# Substitutions in a minibinder against ribosome maturation factor RimM

## The starting design

The starting design was a 76-residue helical minibinder, modelled with its third helix lying against ribosome maturation factor RimM from Acidobacteriota. All structures and binding outcomes described here were computational predictions, and none was measured.

Target sequence: MLVEIPQNRDQLVAIAKVVKVRGIHGEVLADILTDFPERFNKTKRVFLLSSRGEIETFQIEHSWFHKDRIVLKFSGIDSIESAKRVLNCEVCIPESEVVQLDEDEFFDWQLIGCSVETVDGEKLGEVVDIMRTGGTEILVVDGLQKDYLIPFANSICTEVSIQEKLIRVDAPEGLLEF

Starting binder sequence: SRRELEAFRRRLEYLRGRYPGVPRLREMIEMARESLARAMALAGQGTEEEYAAEFLLELQMDIIEAYAARWDRRNQ

Co-folded model of the target and the binder:
């Protein structure tokens, strides 16, 4: 399927602006520019518009709300260096795609009772509580020797299966000791 | 950025004064202050170590804020 690349900003609607590199695996932090931020749950194809007017197409692999901003991971942007190349770009969608789809959410009762394991297969424990503030959700995981406090974010909770009662965690060094 | 790190430092100082009798928060705050010191020492170098240090600190701050909020709700 051929997709026409917009020639100017009049055909694009900016929904976010990249402001910061986050982490070491290509995530970026962006200011939210849309009145309908829930659209990020379903938005895949985006156009990044540079300050020089250059437009490049990307796919959003993952997105995650963080306070009043959003964390984005674009396909093919997998390093600090590549993430720096999209700093200050506006993340846009075509005007014709403004229609919003409903987002999926997890209720506390769905998450409580899930077994939590690292990507290496180490069992951390079971989710017993959720701490919430300012759009941030933290899992309280009851382990044998300590509670683990794990942010419920796509970059950290890489697999969430309500049916299997399993959450798989890829935590950065130092987090699980916190 | 250095501006963000200074903001975290001020926030941690505030939280330490606000919750002096909460041992878990005190522990987390001191650990975050150590992470902050590391992030500040690495600031401006452009290395993977710098970005990793900032990421960990940001996650720690998210956890601290959520814990403090839950503490307030339970002790009101």
């Amino acid at each position: 399927m051929l997709v026409e690349i917009p020639q100017n900003r009049d055909q694009l609607v900016a929904i976010a602006k990249v402001v910061k590199v986050r982490g070491i695996h290509g995530e970026v932090l962006a200011d939210i520019l849309t009145d309908f931020p829930e659209r990020f749950n379903k938005t895949k194809r985006v156009f990044l518009l540079s300050s020089r007017g250059e437009i490049e197409t990307f796919q959003i692999e993952h997105s995650w709300f963080h306070k009043d901003r959003i964390v984005l991971k674009f396909s093919g942007i997998d390093s600090i260096e590549s993430a720096k190349r999209v700093l200050n770009c506006e993340v846009c969608i075509p005007e014709s795609e403004v229609v919003q789809l409903d987002e999926d959410e997890f209720f506390d009762w769905q998450l409580i009772g899930c077994s939590v394991e690292t990507v290496d297969g180490e069992k951390l424990g079971e989710v017993v509580d959720i701490m919430r503030t300012g759009g941030t959700e933290i899992l309280v995981v009851d382990g044998l020797q300590k509670d683990y406090l794990i942010p419920f974010a796509n970059s950290i909770c890489t697999e969430v299966s309500i049916q299997e009662k399993l959450i798989r965690v890829d935590a950065p060094e130092g987090l699980l000791e916190f | 950025s250095r501006r963000e790190l200074e903001a975290f430092r001020r926030r941690l100082e505030y939280l330490r004064g606000r919750y002096p009798g909460v041992p878990r928060l005190r522990e987390m705050i001191e650990m975050a202050r150590e992470s902050l010191a590391r992030a500040m020492a690495l600031a401006g170098q452009g290395t993977e170590e710098e970005y990793a240090a900032e990421f960990l600190l940001e996650l720690q701050m998210d956890i601290i804020e959520a814990y403090a909020a839950r503490w307030d709700r339970r002790n009101q």

At the centre of the interface, binder Ile63 sat on a hydrophobic surface formed by target Ile138, Leu149, Pro151 and Phe178. Binder Met28, Met31, Gln60 and Ile64 also surrounded Phe178, whose backbone accepted a hydrogen bond from binder Arg24. Toward one end of helix 3, Phe55, Leu56 and Leu59 covered the target region around Pro172 and Leu175. Toward the other, Ala66, Tyr67 and Arg70 met target Met131, while Arg70 and Arg74 formed salt bridges with target Asp129.

Each candidate was built from, and compared with, the best design up to that point, called the parent.

## Tyr67Ile

The Tyr67Ile candidate was expected to be a weaker binder than the parent and was not retained. Isoleucine preserved this helix 3 position's contact with target Met131, and binder Arg70 gained a hydrogen bond to the backbone of target Ile130. However, binder Arg24, Leu59 and Asp62 lost their contacts with target Phe178, Ile156 and Thr136, respectively. The shorter, β-branched side chain may have altered the seating of the helix.

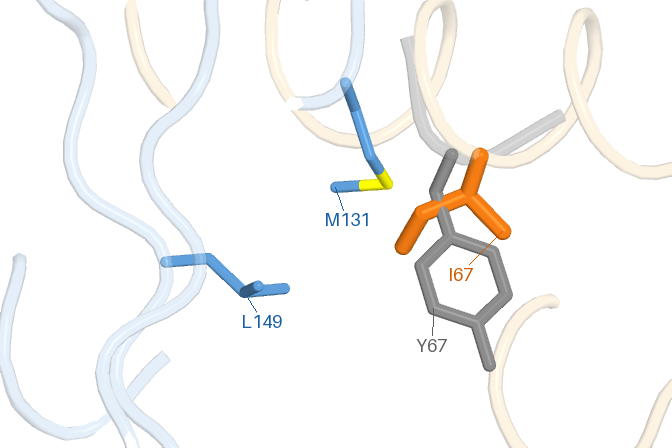
Tyr67Ile is shown with the old side chain in gray, the new one in orange, and target Met131 and Leu149 in blue. In every panel, a dashed line is a polar contact in that particular model; the text counts only contacts that most of the models share.

## Arg74Gly

Arg74Gly, near the end of helix 3, also weakened predicted binding and was discarded. Arginine had formed a salt bridge with target Asp129, whereas glycine made no lasting contact, and binder Leu59 came away from target Pro151. Both the missing charge pair and glycine's low helix propensity could have contributed.

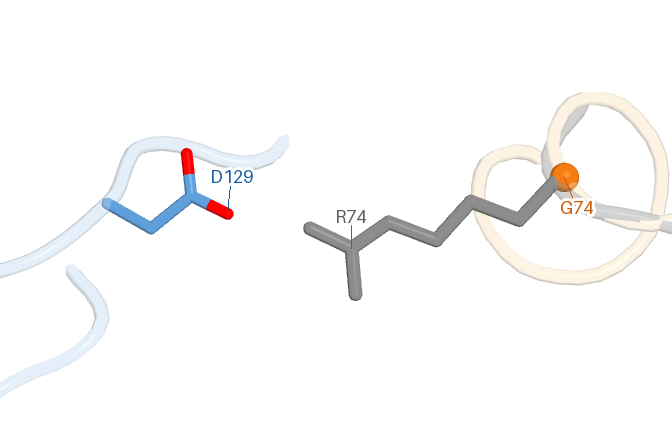
Binder Arg74Gly is shown beside target Asp129.

## Tyr67Leu + Arg73Thr

Combining Tyr67Leu and Arg73Thr in helix 3 was expected to give a weaker binder, so the parent stood. Leucine kept the contact with target Met131 and also reached Leu149, while threonine gave up arginine's marginal contact with target Arg132. Binder Arg24 exchanged its hydrogen bond to target Phe178 for a salt bridge with target Asp147, and binder Arg74 separated from target Asp129. These polar changes may have outweighed the added packing, although the effects of the substitutions could not be separated.

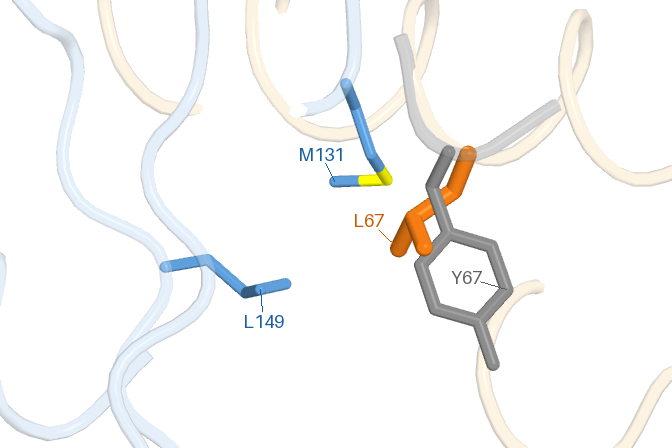
Binder Tyr67Leu is shown with target Met131 and Leu149.

## Tyr67Met

With Tyr67Met, the design was expected to be a far weaker binder and was dropped. Tyrosine had rested against target Met131, but the candidate could not be placed reliably on the target, so no contacts explained the size of the loss. Together with the isoleucine and leucine candidates, this suggested that hydrophobicity alone did not replace tyrosine here.

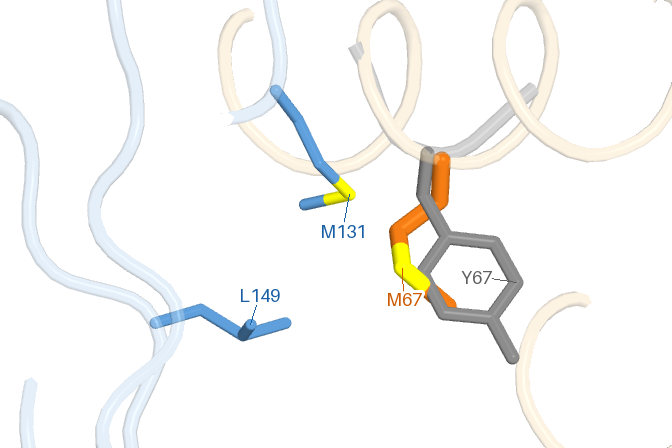
Binder Tyr67Met is shown near target Met131 and Leu149.

## Leu56His + Ile63Trp

Predicted binding fell sharply with Leu56His + Ile63Trp, and neither substitution was kept. In the parent's helix 3, Leu56 lay against target Gly174 and Leu175, and Ile63 occupied the central hydrophobic surface. The candidate had no dependable binding mode. Tryptophan may have been too bulky for the centre, or histidine too polar for its surroundings.

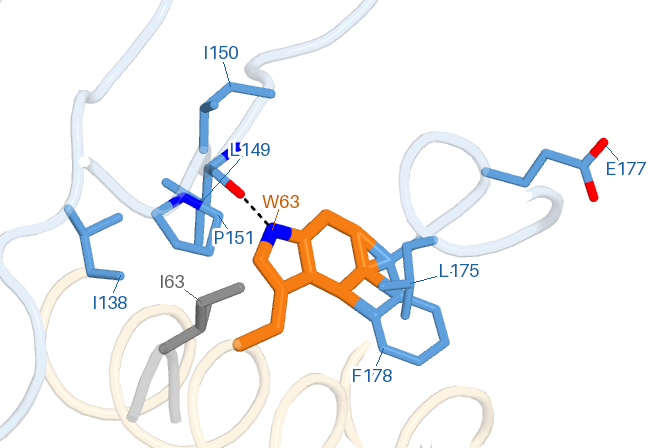
Binder Ile63Trp is shown among target Ile138, Leu149, Ile150, Pro151, Leu175, Glu177 and Phe178.

## Thr47Ile + Arg73Asp

The Thr47Ile + Arg73Asp candidate was expected to bind about as well as the parent, which it did not replace. Binder position 47 lay in a loop and made no persistent target contact with either side chain. Arg73 had only grazed target Arg132, and aspartate did not engage the target. The peripheral location of both positions probably explained why even a charge reversal was tolerated.

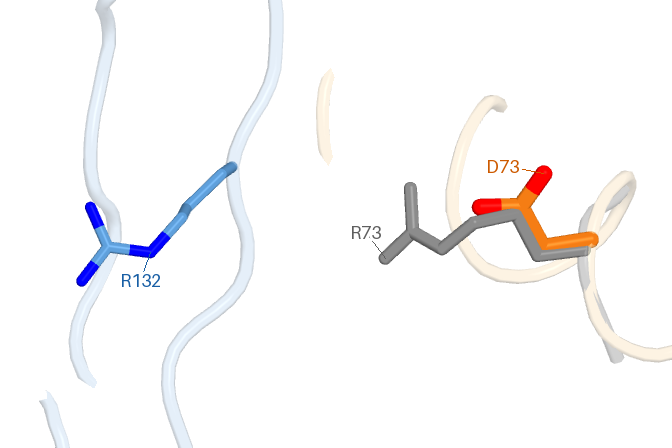
Binder Arg73Asp is shown beside target Arg132.

## Met28Ile + Gln60Ile

A much weaker binder was expected from Met28Ile + Gln60Ile, and the pair was rejected. Met28 in helix 2 and Gln60 in helix 3 had both flanked target Phe178. The new complex was too uncertain for its contacts to be read. Isoleucine branches close to the backbone and may have fitted around the ring less well than the longer, more flexible side chains.

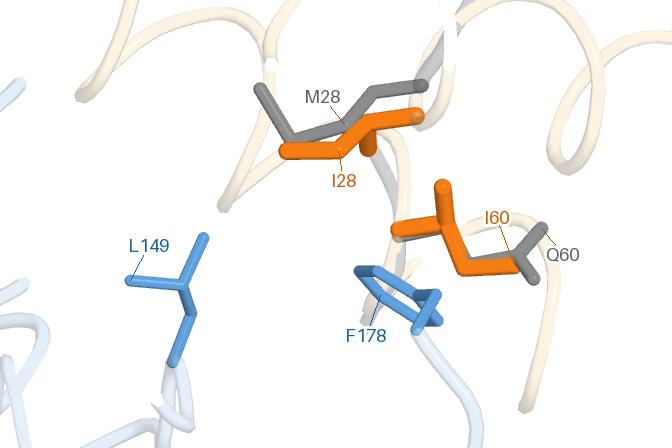
Binder Met28Ile + Gln60Ile is shown with target Leu149 and Phe178.

## Arg24Phe

Arg24Phe, in helix 2, was expected to make a far weaker binder and was not carried forward. Phenylalanine made a nonpolar contact with target Leu149 but could not supply arginine's hydrogen bond to the backbone of target Phe178. This single substitution suggested that a polar anchor was worth more here than additional hydrophobic surface.

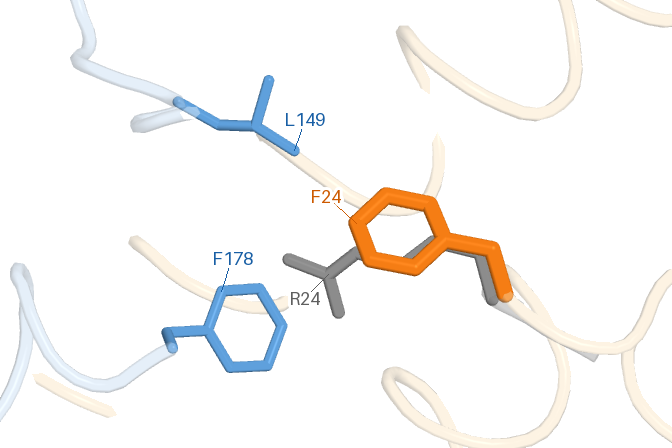
Binder Arg24Phe is shown next to target Leu149 and Phe178.

## Leu59Phe

Leu59Phe, in helix 3, left expected binding essentially unchanged, and leucine was retained. The ring still met target Pro151, Ile156 and Leu175, but reached Ala153 in place of Pro172. Binder Asp62 also lost its contact with target Thr136. The extra bulk appeared to redistribute packing without improving it.

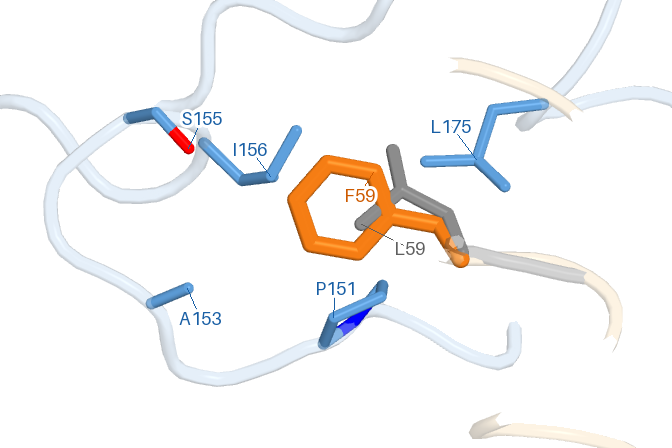
Leu59Phe is shown with target Pro151, Ala153, Ser155, Ile156 and Leu175, with the old binder superimposed on the new pose.

## Arg3Glu + Phe55His

The Arg3Glu + Phe55His candidate was expected to be a stronger binder and became the parent. Position 3, in helix 1, had no stable target contact before or after. In helix 3, Phe55 had lain against target Pro172, which histidine only brushed. The contacts therefore did not explain the gain. Glutamate near a helix N-terminus can stabilize the helix, and histidine may suit a partly exposed edge, but neither substitution was tested alone.

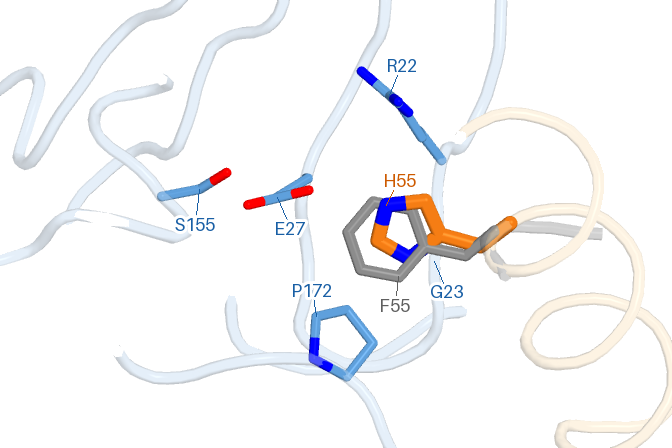
Binder Phe55His is shown with target Arg22, Gly23, Glu27, Ser155 and Pro172.

## Leu59Ala

Adding Leu59Ala was expected to yield a stronger binder, and this candidate became the parent in turn. Leucine had spanned target Pro151, Ile156, Pro172 and Leu175, whereas alanine touched only Leu175. The binder shifted, bringing its His55 against target Ile156 and its Leu56 against target Pro172. Binder Arg73 gained a hydrogen bond to the backbone of target Arg132, although Arg74 lost its salt bridge with target Asp129. The small side chain plausibly allowed helix 3 to settle so that neighbouring residues fitted better.

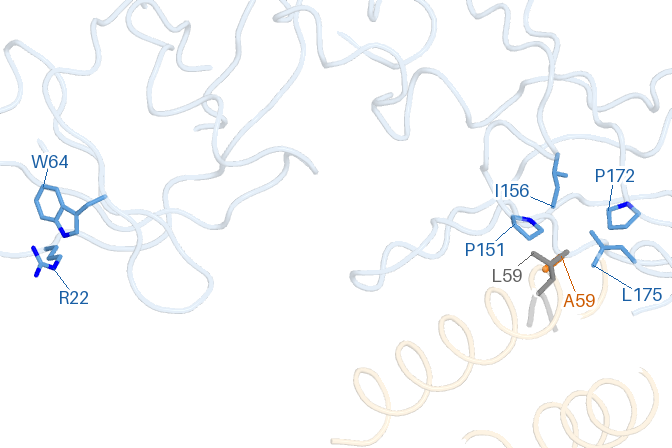
Binder Leu59Ala is shown with target Arg22, Trp64, Pro151, Ile156, Pro172 and Leu175.

## Ala59Phe

The Ala59Phe candidate was expected to bind more weakly, so alanine stayed. Phenylalanine extended beyond target Leu175 to Pro151, Ile156 and Pro172, and the binder moved again. Its Glu65 and Ala66 met target Thr133, and its Arg74 paired with target Asp129 once more. However, binder His55 lost target Ile156 and Pro172, and binder Leu56 also left Pro172. Phenylalanine, like leucine, seemed to obstruct the seating that alanine permitted, consistent with their earlier equivalence.

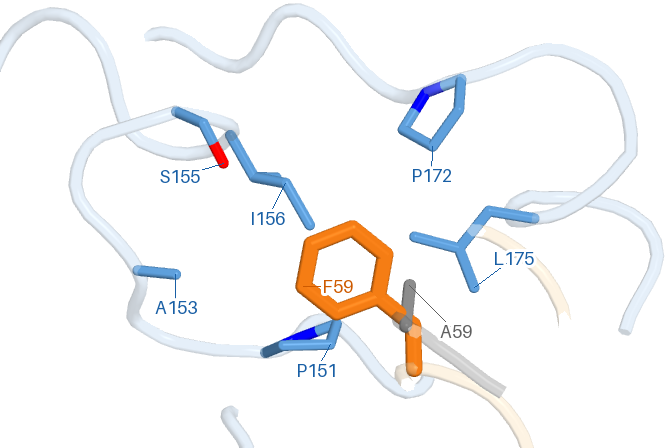
Binder Ala59Phe is shown among target Pro151, Ala153, Ser155, Ile156, Pro172 and Leu175.

## Leu56Val + Ala66Arg

Leu56Val + Ala66Arg caused a large drop in predicted binding and was set aside. In the parent's helix 3, Leu56 covered target Pro172, Gly174 and Leu175, while Ala66 fitted against target Met131 and Ile138. No trustworthy placement emerged for the candidate. Valine may have lacked the necessary reach, or a long, charged arginine may have crowded a nonpolar site that had held only a methyl group.

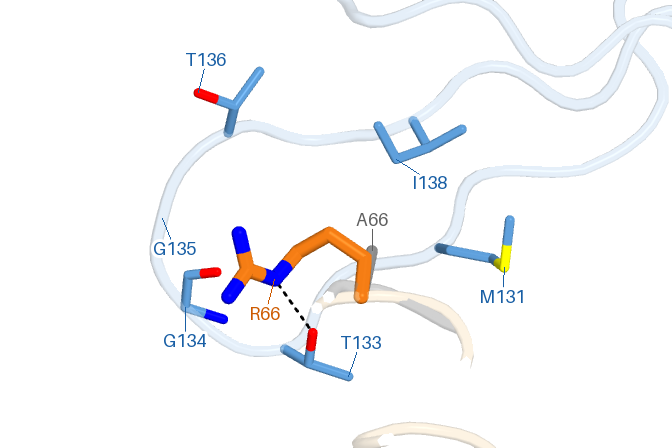
Binder Ala66Arg is shown with target Met131, Thr133, Gly134, Gly135, Thr136 and Ile138.

## Ile64Ala + Ala69Arg

A comparable binder was expected from Ile64Ala + Ala69Arg, both in helix 3, and the parent was kept. Shortening Ile64 removed its contact with target Phe178, and binder Ala66 lost target Met131. Arg69 maintained alanine's packing against target Thr133 and added hydrogen bonds to that residue and to the backbone of target Glu61. The gains and losses may have cancelled, or each may have mattered little.

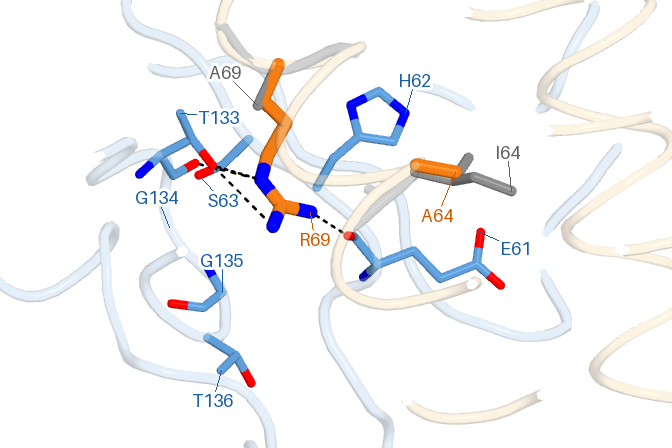
Ile64Ala + Ala69Arg is shown with target Glu61 to Ser63 and Thr133 to Thr136, with the old binder superimposed on the new pose.

## Ala69Lys

Ala69Lys made no appreciable difference to expected binding and was not adopted. Lysine lay against target Thr133 as alanine had, without finding a charged partner. This position beside a target loop appeared to have room for a long side chain but no need for one.

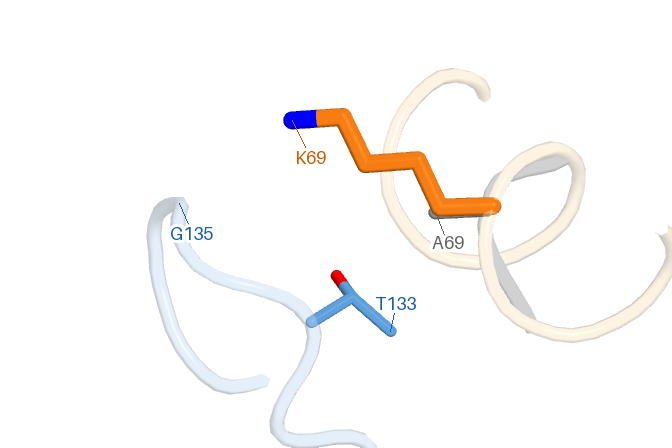
Binder Ala69Lys is shown beside target Thr133 and Gly135.

## Gln60Tyr + Arg70Trp

The Gln60Tyr + Arg70Trp candidate, altered twice in helix 3, was expected to be a much weaker binder and was discarded. Tyrosine kept glutamine's contact with target Phe178, reached Leu175 and formed a hydrogen bond to the backbone of Gly174. Tryptophan lost arginine's salt bridge with target Asp129 and its packing against Met131, and only skimmed Thr133. Losing the Arg70 interactions was a plausible cause, but no candidate isolated it.

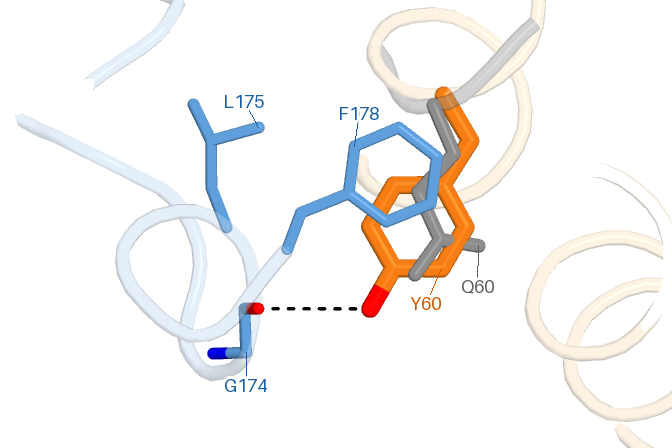
Binder Gln60Tyr is shown with target Gly174, Leu175 and Phe178.

## The resulting design

The best design overall carried Arg3Glu + Phe55His + Leu59Ala. It was expected to be a far stronger binder than the starting design, and its interface was predicted with confidence.

Final binder sequence: SREELEAFRRRLEYLRGRYPGVPRLREMIEMARESLARAMALAGQGTEEEYAAEHLLEAQMDIIEAYAARWDRRNQ

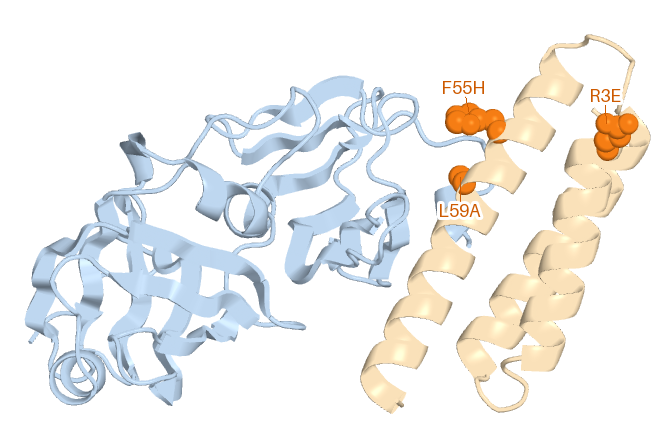
The whole final complex is shown with the target in pale blue, the binder in pale orange, and side chains that differ from the start as orange spheres.

## What the predictions favored against RimM

The predictions favored a helix whose nonpolar side chains matched the space available. Binder Ile63 covered the central hydrophobic surface, Leu56 lay over target Pro172 and Leu175, and the small Ala66 faced target Met131 and Ile138. Alanine was preferred at binder position 59, where it apparently let His55 and Leu56 engage more fully. The flexible binder residues Met28, Met31 and Gln60 enclosed target Phe178.

Around this core, the favored design used arginines as polar anchors: Arg24 for the backbone of target Phe178, Arg70 for target Asp129 and, after the shift, Arg73 for the backbone of target Arg132. Binder positions 47, 64 and 69 tolerated the substitutions tried, without predicted benefit.

The predictions argued against phenylalanine at binder position 24, bulk at 59, aliphatic replacements for Tyr67 and glycine at 74, although the Arg74 salt bridge itself was dispensable after the shift. Paired substitutions also cautioned, less specifically, against enlarging Ile63 or Ala66 and against replacing Met28, Leu56, Gln60 or Arg70. Overall, a close fit with intact polar anchors was favored over added hydrophobic bulk.